The site on ENY2, a transcription and mRNA export factor, posed a problem of mixed chemistry. Its helices presented a long stretch of hydrophobic side chains interspersed with arginines and lysines, so a binder had to cover greasy surface while accommodating positive charge.

Target sequence: MKHSVNRPPTPDEDDVADGFEKDKVTLREIINVKLVESGEKENLMELVRDRLVECGWKDEMRIACREHVKKKGRKDVTVDELIRVITPKGRASVPDSVKAELLNRIQNFIVSAAL

Starting design, a 94-residue minibinder with three helices: DEFEKMLAAIAAAARKFGNEKDIEKFVKVIFELLAKLLLDSLVTRIIRRIAVFEFLAALRAHGGDDDDDDEEEEEELLEELEEEEEREEEEEEE

Predicted structure:
Amino acid sequence: MKHSVNRPPTPDEDDVADGFEKDKVTLREIINVKLVESGEKENLMELVRDRLVECGWKDEMRIACREHVKKKGRKDVTVDELIRVITPKGRASVPDSVKAELLNRIQNFIVSAAL
Amino acid sequence: DEFEKMLAAIAAAARKFGNEKDIEKFVKVIFELLAKLLLDSLVTRIIRRIAVFEFLAALRAHGGDDDDDDEEEEEELLEELEEEEEREEEEEEE
Repeated sequence: MKHSVNRPPTPDEDDVADGFEKDKVTLREIINVKLVESGEKENLMELVRDRLVECGWKDEMRIACREHVKKKGRKDVTVDELIRVITPKGRASVPDSVKAELLNRIQNFIVSAAL
Repeated sequence: DEFEKMLAAIAAAARKFGNEKDIEKFVKVIFELLAKLLLDSLVTRIIRRIAVFEFLAALRAHGGDDDDDDEEEEEELLEELEEEEEREEEEEEE
């Protein structure tokens, strides 16, 4: 299309799909770099940490770990087992409000940086 | 600079989708992915610290003997925890 002259447009070229996946990776990396360089990534992690403490999530994870140790017996459990068993519970129990607040903060930061 | 690259990536996506609704969905997916990655990383890091703490608390609750071996195990666990967190932070900066 960009060259010569009499060639009609061809709508059936579709290398664009591969470019789409590259654009997702590139955009994600650009945003991540911006969050890191500005210090906003650390601010976001501190925010989420505070929210998880406030809602009792951290205490719930402590209780879950303690109960697992009690059930298995201290001599039969390792730190690695505690991490493996409790992490899925922890990820599943993060409140939707915390997830939404994090998403909103990322969106607002990027909009503000664009202006 | 980095912001101009972001605008170019959005513009390239706009040419591929052909409508504003699909562009908004694409951008929202990117933000949701970033939020999920940050959250999963933080959750794992917090739980690792909790697991170490509760494991050590269980050691102390059952220890009636000399604590020298427990202190060394505690120091090793804490050092391993800090090294893992530093490695994860370096990976997130990529």

All structures and outcomes were computed rather than measured, by comparing predicted interfaces. Each candidate added a script's edits to the parent, the best binder so far, and was judged against it.

The first candidate was F3G/R45Y/I47F/L77I. Binder F3 had touched target A113 and A114, R45 had sat near the like-charged target R49, I47 had nestled among target W57, M61, I86 and T87, and L77 had met target V79. The prediction: a far worse binder. The complex could not be placed reliably, leaving no contacts to explain why.

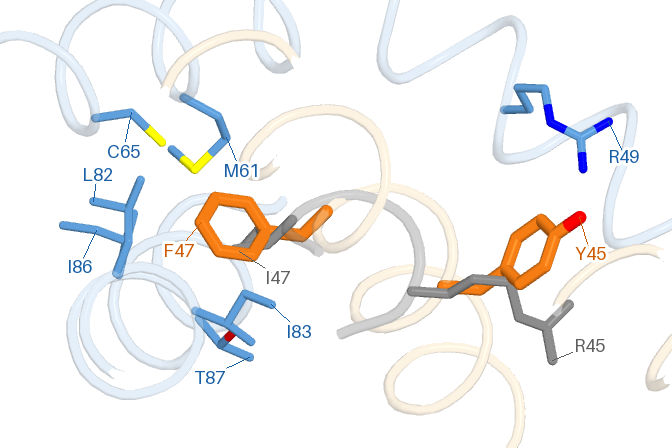
Binder edits I47F and R45Y near target R49, M61 and I86, with old side chains gray, new ones orange and target residues blue. In every panel, a dashed line is a polar contact in that particular model; some don't hold up in repeat predictions, and the text doesn't count them.

K16P/D40P/F55Y replaced K16 and D40, salt-bridged to target D23 and R91 respectively, and F55, which lay against target V77, T78 and V79. This variant was expected to bind far less tightly than the parent. Both bridges vanished, while Y55 still met target T78 and V79. The prolines, unable to donate backbone hydrogen bonds, probably also disturbed their helices.

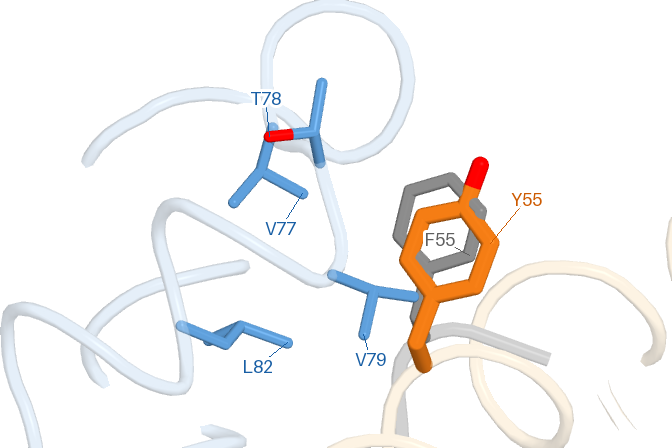
Binder edit F55Y beside target V77, T78, V79 and L82.

In A12Y/A13G/K16Y/L77F, both alanines had grazed target D23, K16 had paired with it, and L77 had touched target V79. The computed verdict for binding was impairment. Of the new residues, only Y16 kept even a faint contact, with target D23. Binder K5 and A9 also let go, suggesting that helix 1 had loosened, perhaps through the flexible glycine.

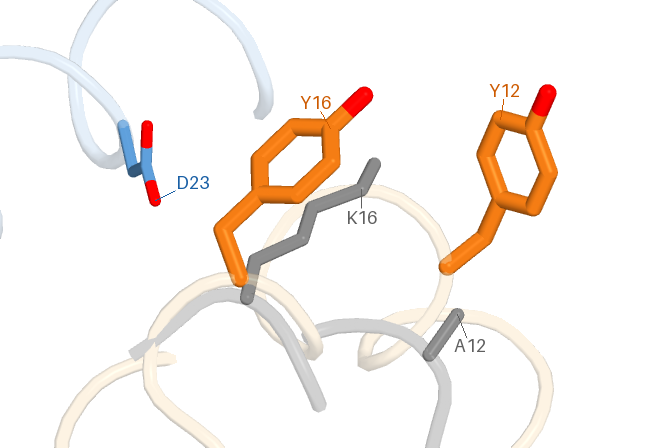
Binder edits K16Y and A12Y near target D23, with the parent overlaid on the new pose.

F26L/L33Y/I47V changed F26, which lay on target F20, D23 and K24, L33 on target R28, and I47 in the pocket by target W57. Predicted affinity stayed about where it was. L26 lost target D23 and V47 lost target M61, but both kept their other partners, as did Y33. Valine, branched like isoleucine, apparently filled enough of the pocket.

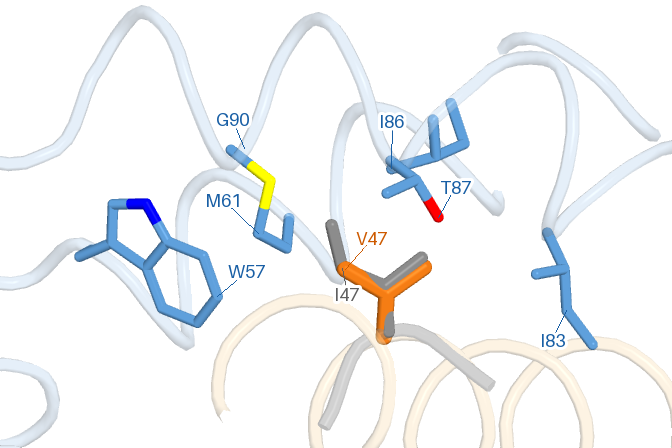
Binder edit I47V among target W57, M61, I86 and T87.

Before F3Y/L42M/L81V, F3 had touched target A113 and A114, L42 had rested on target M45, V48 and R49, and L81 had no lasting partner. The variant came out near parity in predicted affinity. Y3 kept both alanine contacts and M42 held target M45 and V48, so flexible, nonpolar methionine seemed a fair substitute for leucine.

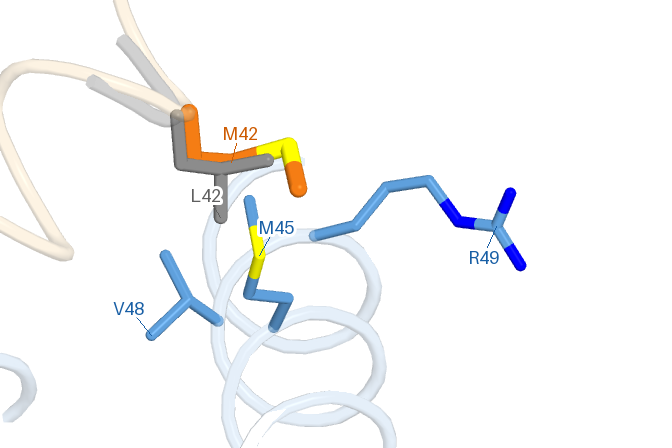
Binder edit L42M against target M45, V48 and R49.

F31W/E32S/I47A/E94F altered F31, set among target I31, I106, Q107 and I110, along with E32 on target L103, the pocket residue I47 and the unengaged E94. The modelled result: a worse binder. W31 kept only target Q107 and I110, and S32 and A47 hardly reached their partners. Lost packing probably outweighed a new backbone hydrogen bond from F94 to target K41.

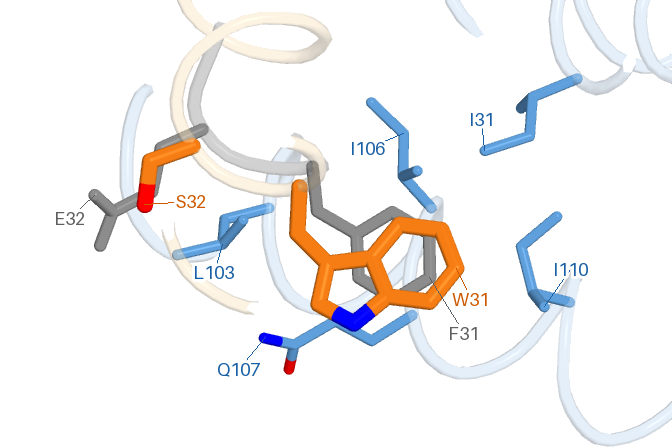
Binder edits F31W and E32S near target I31, L103, Q107 and I110.

K16A/F26M/E92R replaced K16 and F26, both on target F20 and D23, and E92, which leaned on target K41. The variant was expected to bind about as well as the parent. None of the new residues held a contact, though binder E54 gained a salt bridge to target R62. The old contacts were apparently dispensable or compensated.

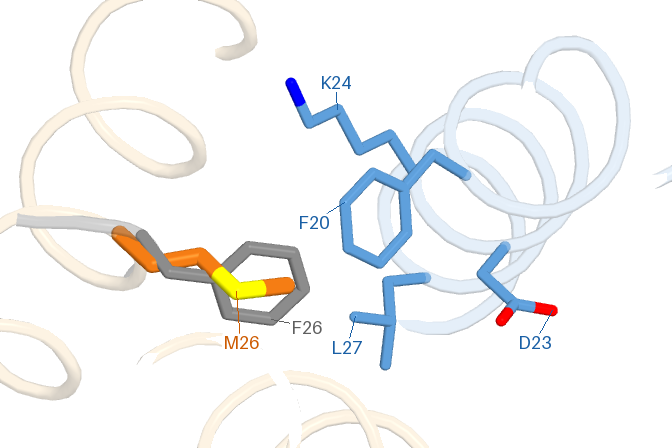
Binder edit F26M near target F20, D23, K24 and L27.

In F17V/E24R/L37A/E92D, F17 had touched target F20, L37 target R28 and E92 target K41, while E24 had no regular partner. The predicted verdict was improvement, and this candidate became the parent. V17 and A37 only brushed their partners, and D92 moved to target M45. Binder L39 and I46 picked up target V48 and R49 respectively, and binder R45 no longer sat close to target R49. Better seating of helix 2, with less charge repulsion, may have helped, though no edit was isolated.

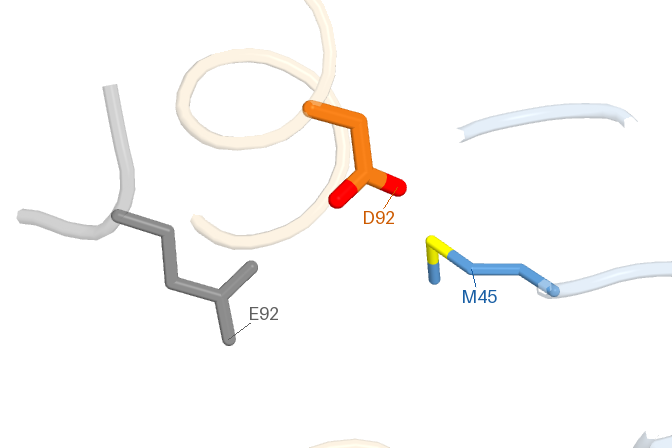
Binder edit E92D beside target M45, with the previous binder overlaid on the new pose.

F26Q/E54D/L59K changed F26 by target F20, L59 on target R74, and E54, which lay against target R62 and C65 and formed a salt bridge with target R66. Predicted affinity fell. All the edited positions disengaged. Aspartate kept the charge of E54 but, being a methylene shorter, probably could not reach the arginine.

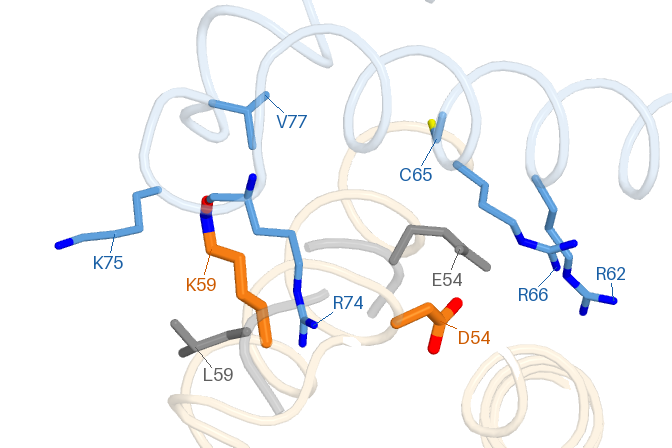
Binder edits E54D and L59K near target R62, C65, R66 and R74.

Before F26L/L34Y/F55Y, F26 had touched target F20, D23 and K24, L34 target R28 and I31, and F55 target V77, V79 and L82. The variant gave a gain in predicted affinity and became the parent. Y34 spread across target I31, N32, L35 and I106 and hydrogen-bonded to that asparagine. L26 kept target F20, and Y55 lay on target V77, T78 and V79. Y34 seemed the likeliest contributor, offering a ring to the nonpolar residues and a hydroxyl suited to the amide, but it was not tested alone.

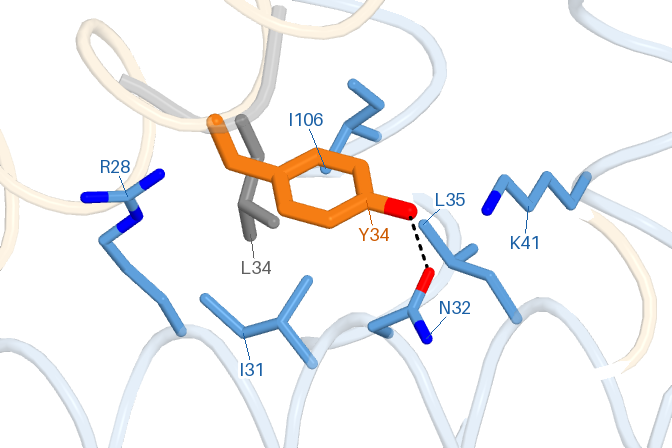
Binder edit L34Y among target I31, N32, L35 and I106.

Y34W/L42Y/A58G/L59A replaced that tyrosine, L42 on target M45, V48 and R49, and A58 and L59, which both skimmed target R74. The prediction: a far worse binder. W34 still packed but lacked the hydrogen bond, Y42 lost target R49, and A59 settled against target R74. Binder D40 lost its backbone hydrogen bond to target R91, suggesting that the larger rings or the glycine had unsettled helix 2.

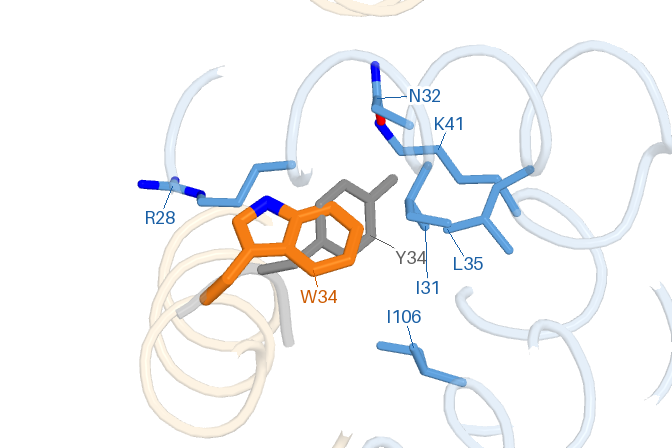
Binder edit Y34W among target R28, I31, N32 and L35.

In E2Q/L42F/I47M/L59M, E2 and L59 had grazed target I30 and R74, while L42 and I47 had occupied the patches at target V48 and W57. This variant was expected to bind less tightly than the parent. Q2 reached target V33, M59 met target R74, and M47 kept the pocket contacts. F42 shifted toward target K41 and L44, and the backbone bond of binder D40 disappeared again. Shape apparently mattered more than added contact.

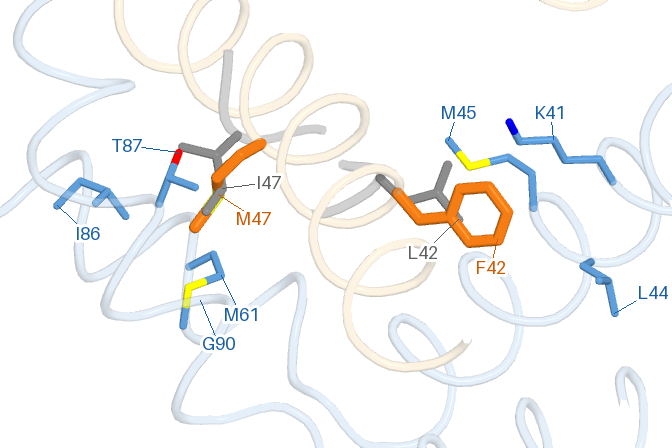
Binder edits I47M and L42F near target L44, M45, M61 and I86.

K5R/A13L/S41F changed positions with no persistent hold on the target. The computed verdict for binding was impairment. R5 stayed free, L13 met target F20 and D23, and F41 brushed target M45. Binder D92 lost that methionine, I46 lost target R49 and D40 lost its backbone bond, so the added bulk may have displaced existing contacts.

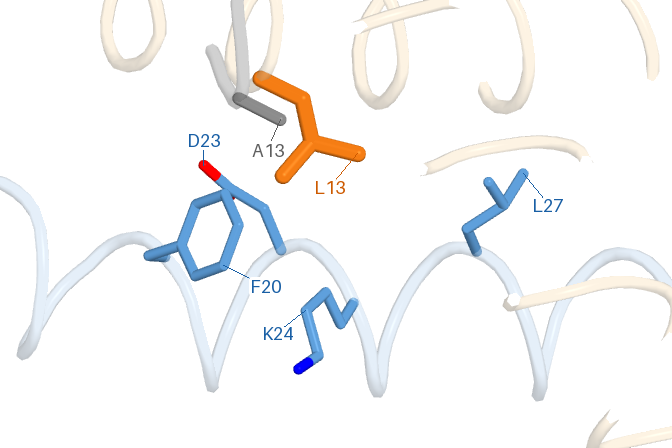
Binder edit A13L near target F20, D23, K24 and L27.

Before A9F/F31L/A37N/H62Y, A9 had been free, F31 had touched target I31, I106, Q107 and I110, A37 had skimmed target R28, and H62 had rested on target R74. Modelled affinity remained about level. L31 kept target I31 and Q107, Y62 kept target R74, and F9 and N37 made little or no contact. A smaller hydrophobic residue seemed adequate at position 31.

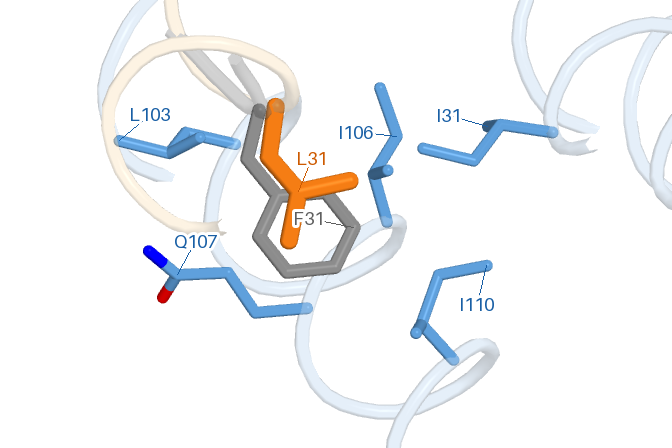
Binder edit F31L among target I31, I106, Q107 and I110.

L26F/R48Q/A51L/L59W replaced residues touching target F20, I83, L82 and, faintly, R74, in that order. The variant showed a large loss of predicted affinity. F26 broadened its contacts, Q48 kept its partner, W59 had none, and L51 pressed on target C65, L82, I83 and I86. Binder Y55 and L77 lost target V77 and V79 respectively, so the leucine may have acted as a wedge where alanine had fitted.

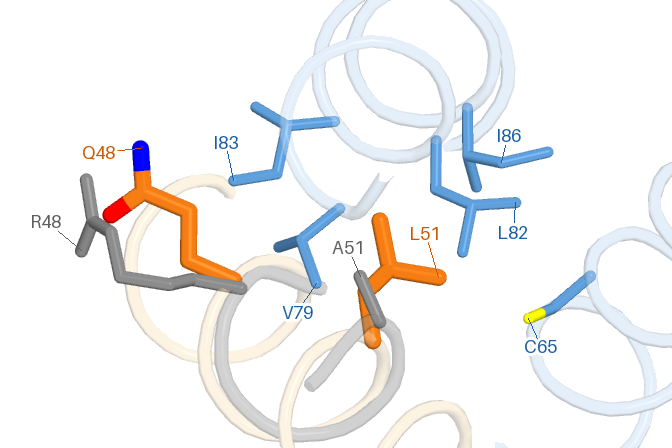
Binder edits A51L and R48Q near target C65, L82, I83 and I86.

K21R/Y34S/S41F changed the unengaged K21 and S41, along with Y34, the hydrogen-bond partner of target N32. The computed result: a worse binder. R21 stayed free, and S34 lost the bond and most of the packing. F41 took target M45, with the same losses at binder D40, I46 and D92 that had accompanied S41F earlier. Both the missing ring and the added one plausibly contributed.

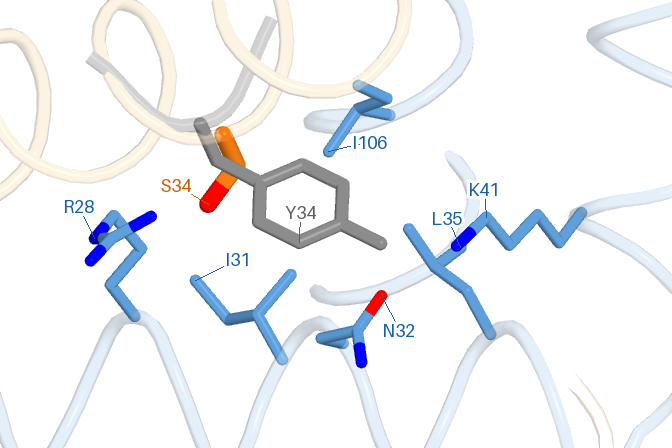
Binder edit Y34S near target R28, I31, N32 and I106.

In I30E/D40S/L42Y/I47M, I30 had lain on target K24 and L27, D40 had gripped target R91, and L42 and I47 had filled their hydrophobic patches. The variant was expected to bind far less tightly than the parent. E30 formed a salt bridge with target R28, Y42 hydrogen-bonded to the backbone of target K41, and M47 kept its partners, but S40 held target R91 by hydrogen bonding alone. The new polar contacts apparently could not offset the lost D40 bridge and altered packing.

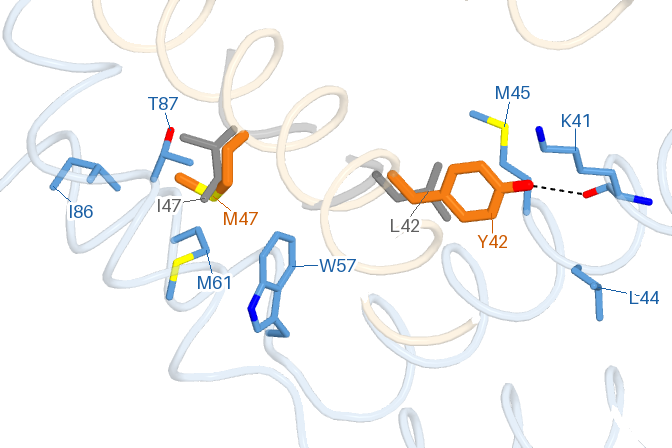
Binder edits I47M and L42Y near target K41, M45, W57 and M61.

E32D/L38Y/E54R replaced E32 on target L103, L38 on target M45, and E54 beside target R62 and R66. Predicted affinity fell steeply. No trustworthy arrangement emerged, so contacts offered no explanation. Repulsion between binder R54 and the target's arginines was one possibility, and crowding by Y38 another.

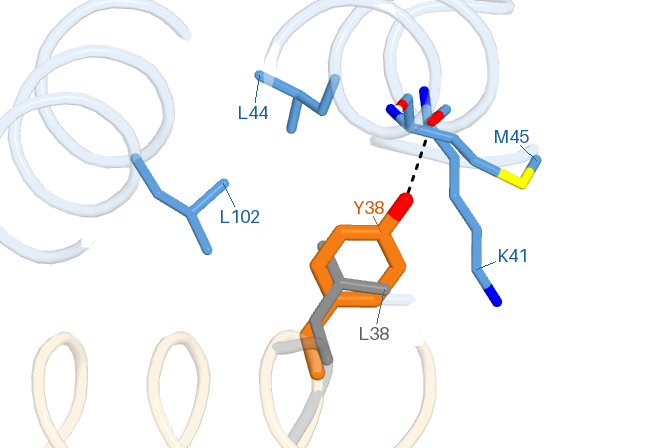
Binder edit L38Y near target K41, L44, M45 and L102.

The best design carried F17V/E24R/L37A/E92D together with F26L/L34Y/F55Y. It was predicted to bind far better than the start, and its interface was modelled with confidence.

Final sequence: DEFEKMLAAIAAAARKVGNEKDIRKLVKVIFELYAKALLDSLVTRIIRRIAVFEYLAALRAHGGDDDDDDEEEEEELLEELEEEEEREEEEDEE

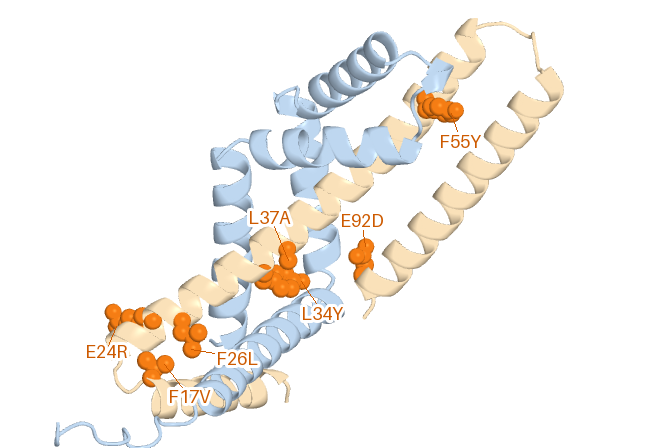
The final complex, with the target pale blue, the binder pale orange and side chains that differ from the start as orange spheres.

Overall, the predictions favored an interface carried by the binder's second helix, with nonpolar side chains of moderate size in its middle: leucine or methionine at 42, isoleucine or valine at 47, and alanine at 51. Binder V43, I46 and I50 packed alongside but were never varied. The favored polar anchors were Y34 for target N32 and its hydrophobic neighbours, D40 for target R91, and the long acid E54 for target R66. Binder positions 16, 26, 31 and 62 tolerated some substitutions, and 55 accepted phenylalanine or tyrosine.

Because edits came in groups, each preference remained an inference. On that basis, the changes to avoid in the binder were proline or glycine within helices, aromatic rings at 41 or 42, extra bulk at 51, replacement of Y34, and loss of charge or reach at 40 and 54. New contacts generally brought no predicted benefit when they came at the expense of the hold on target R91.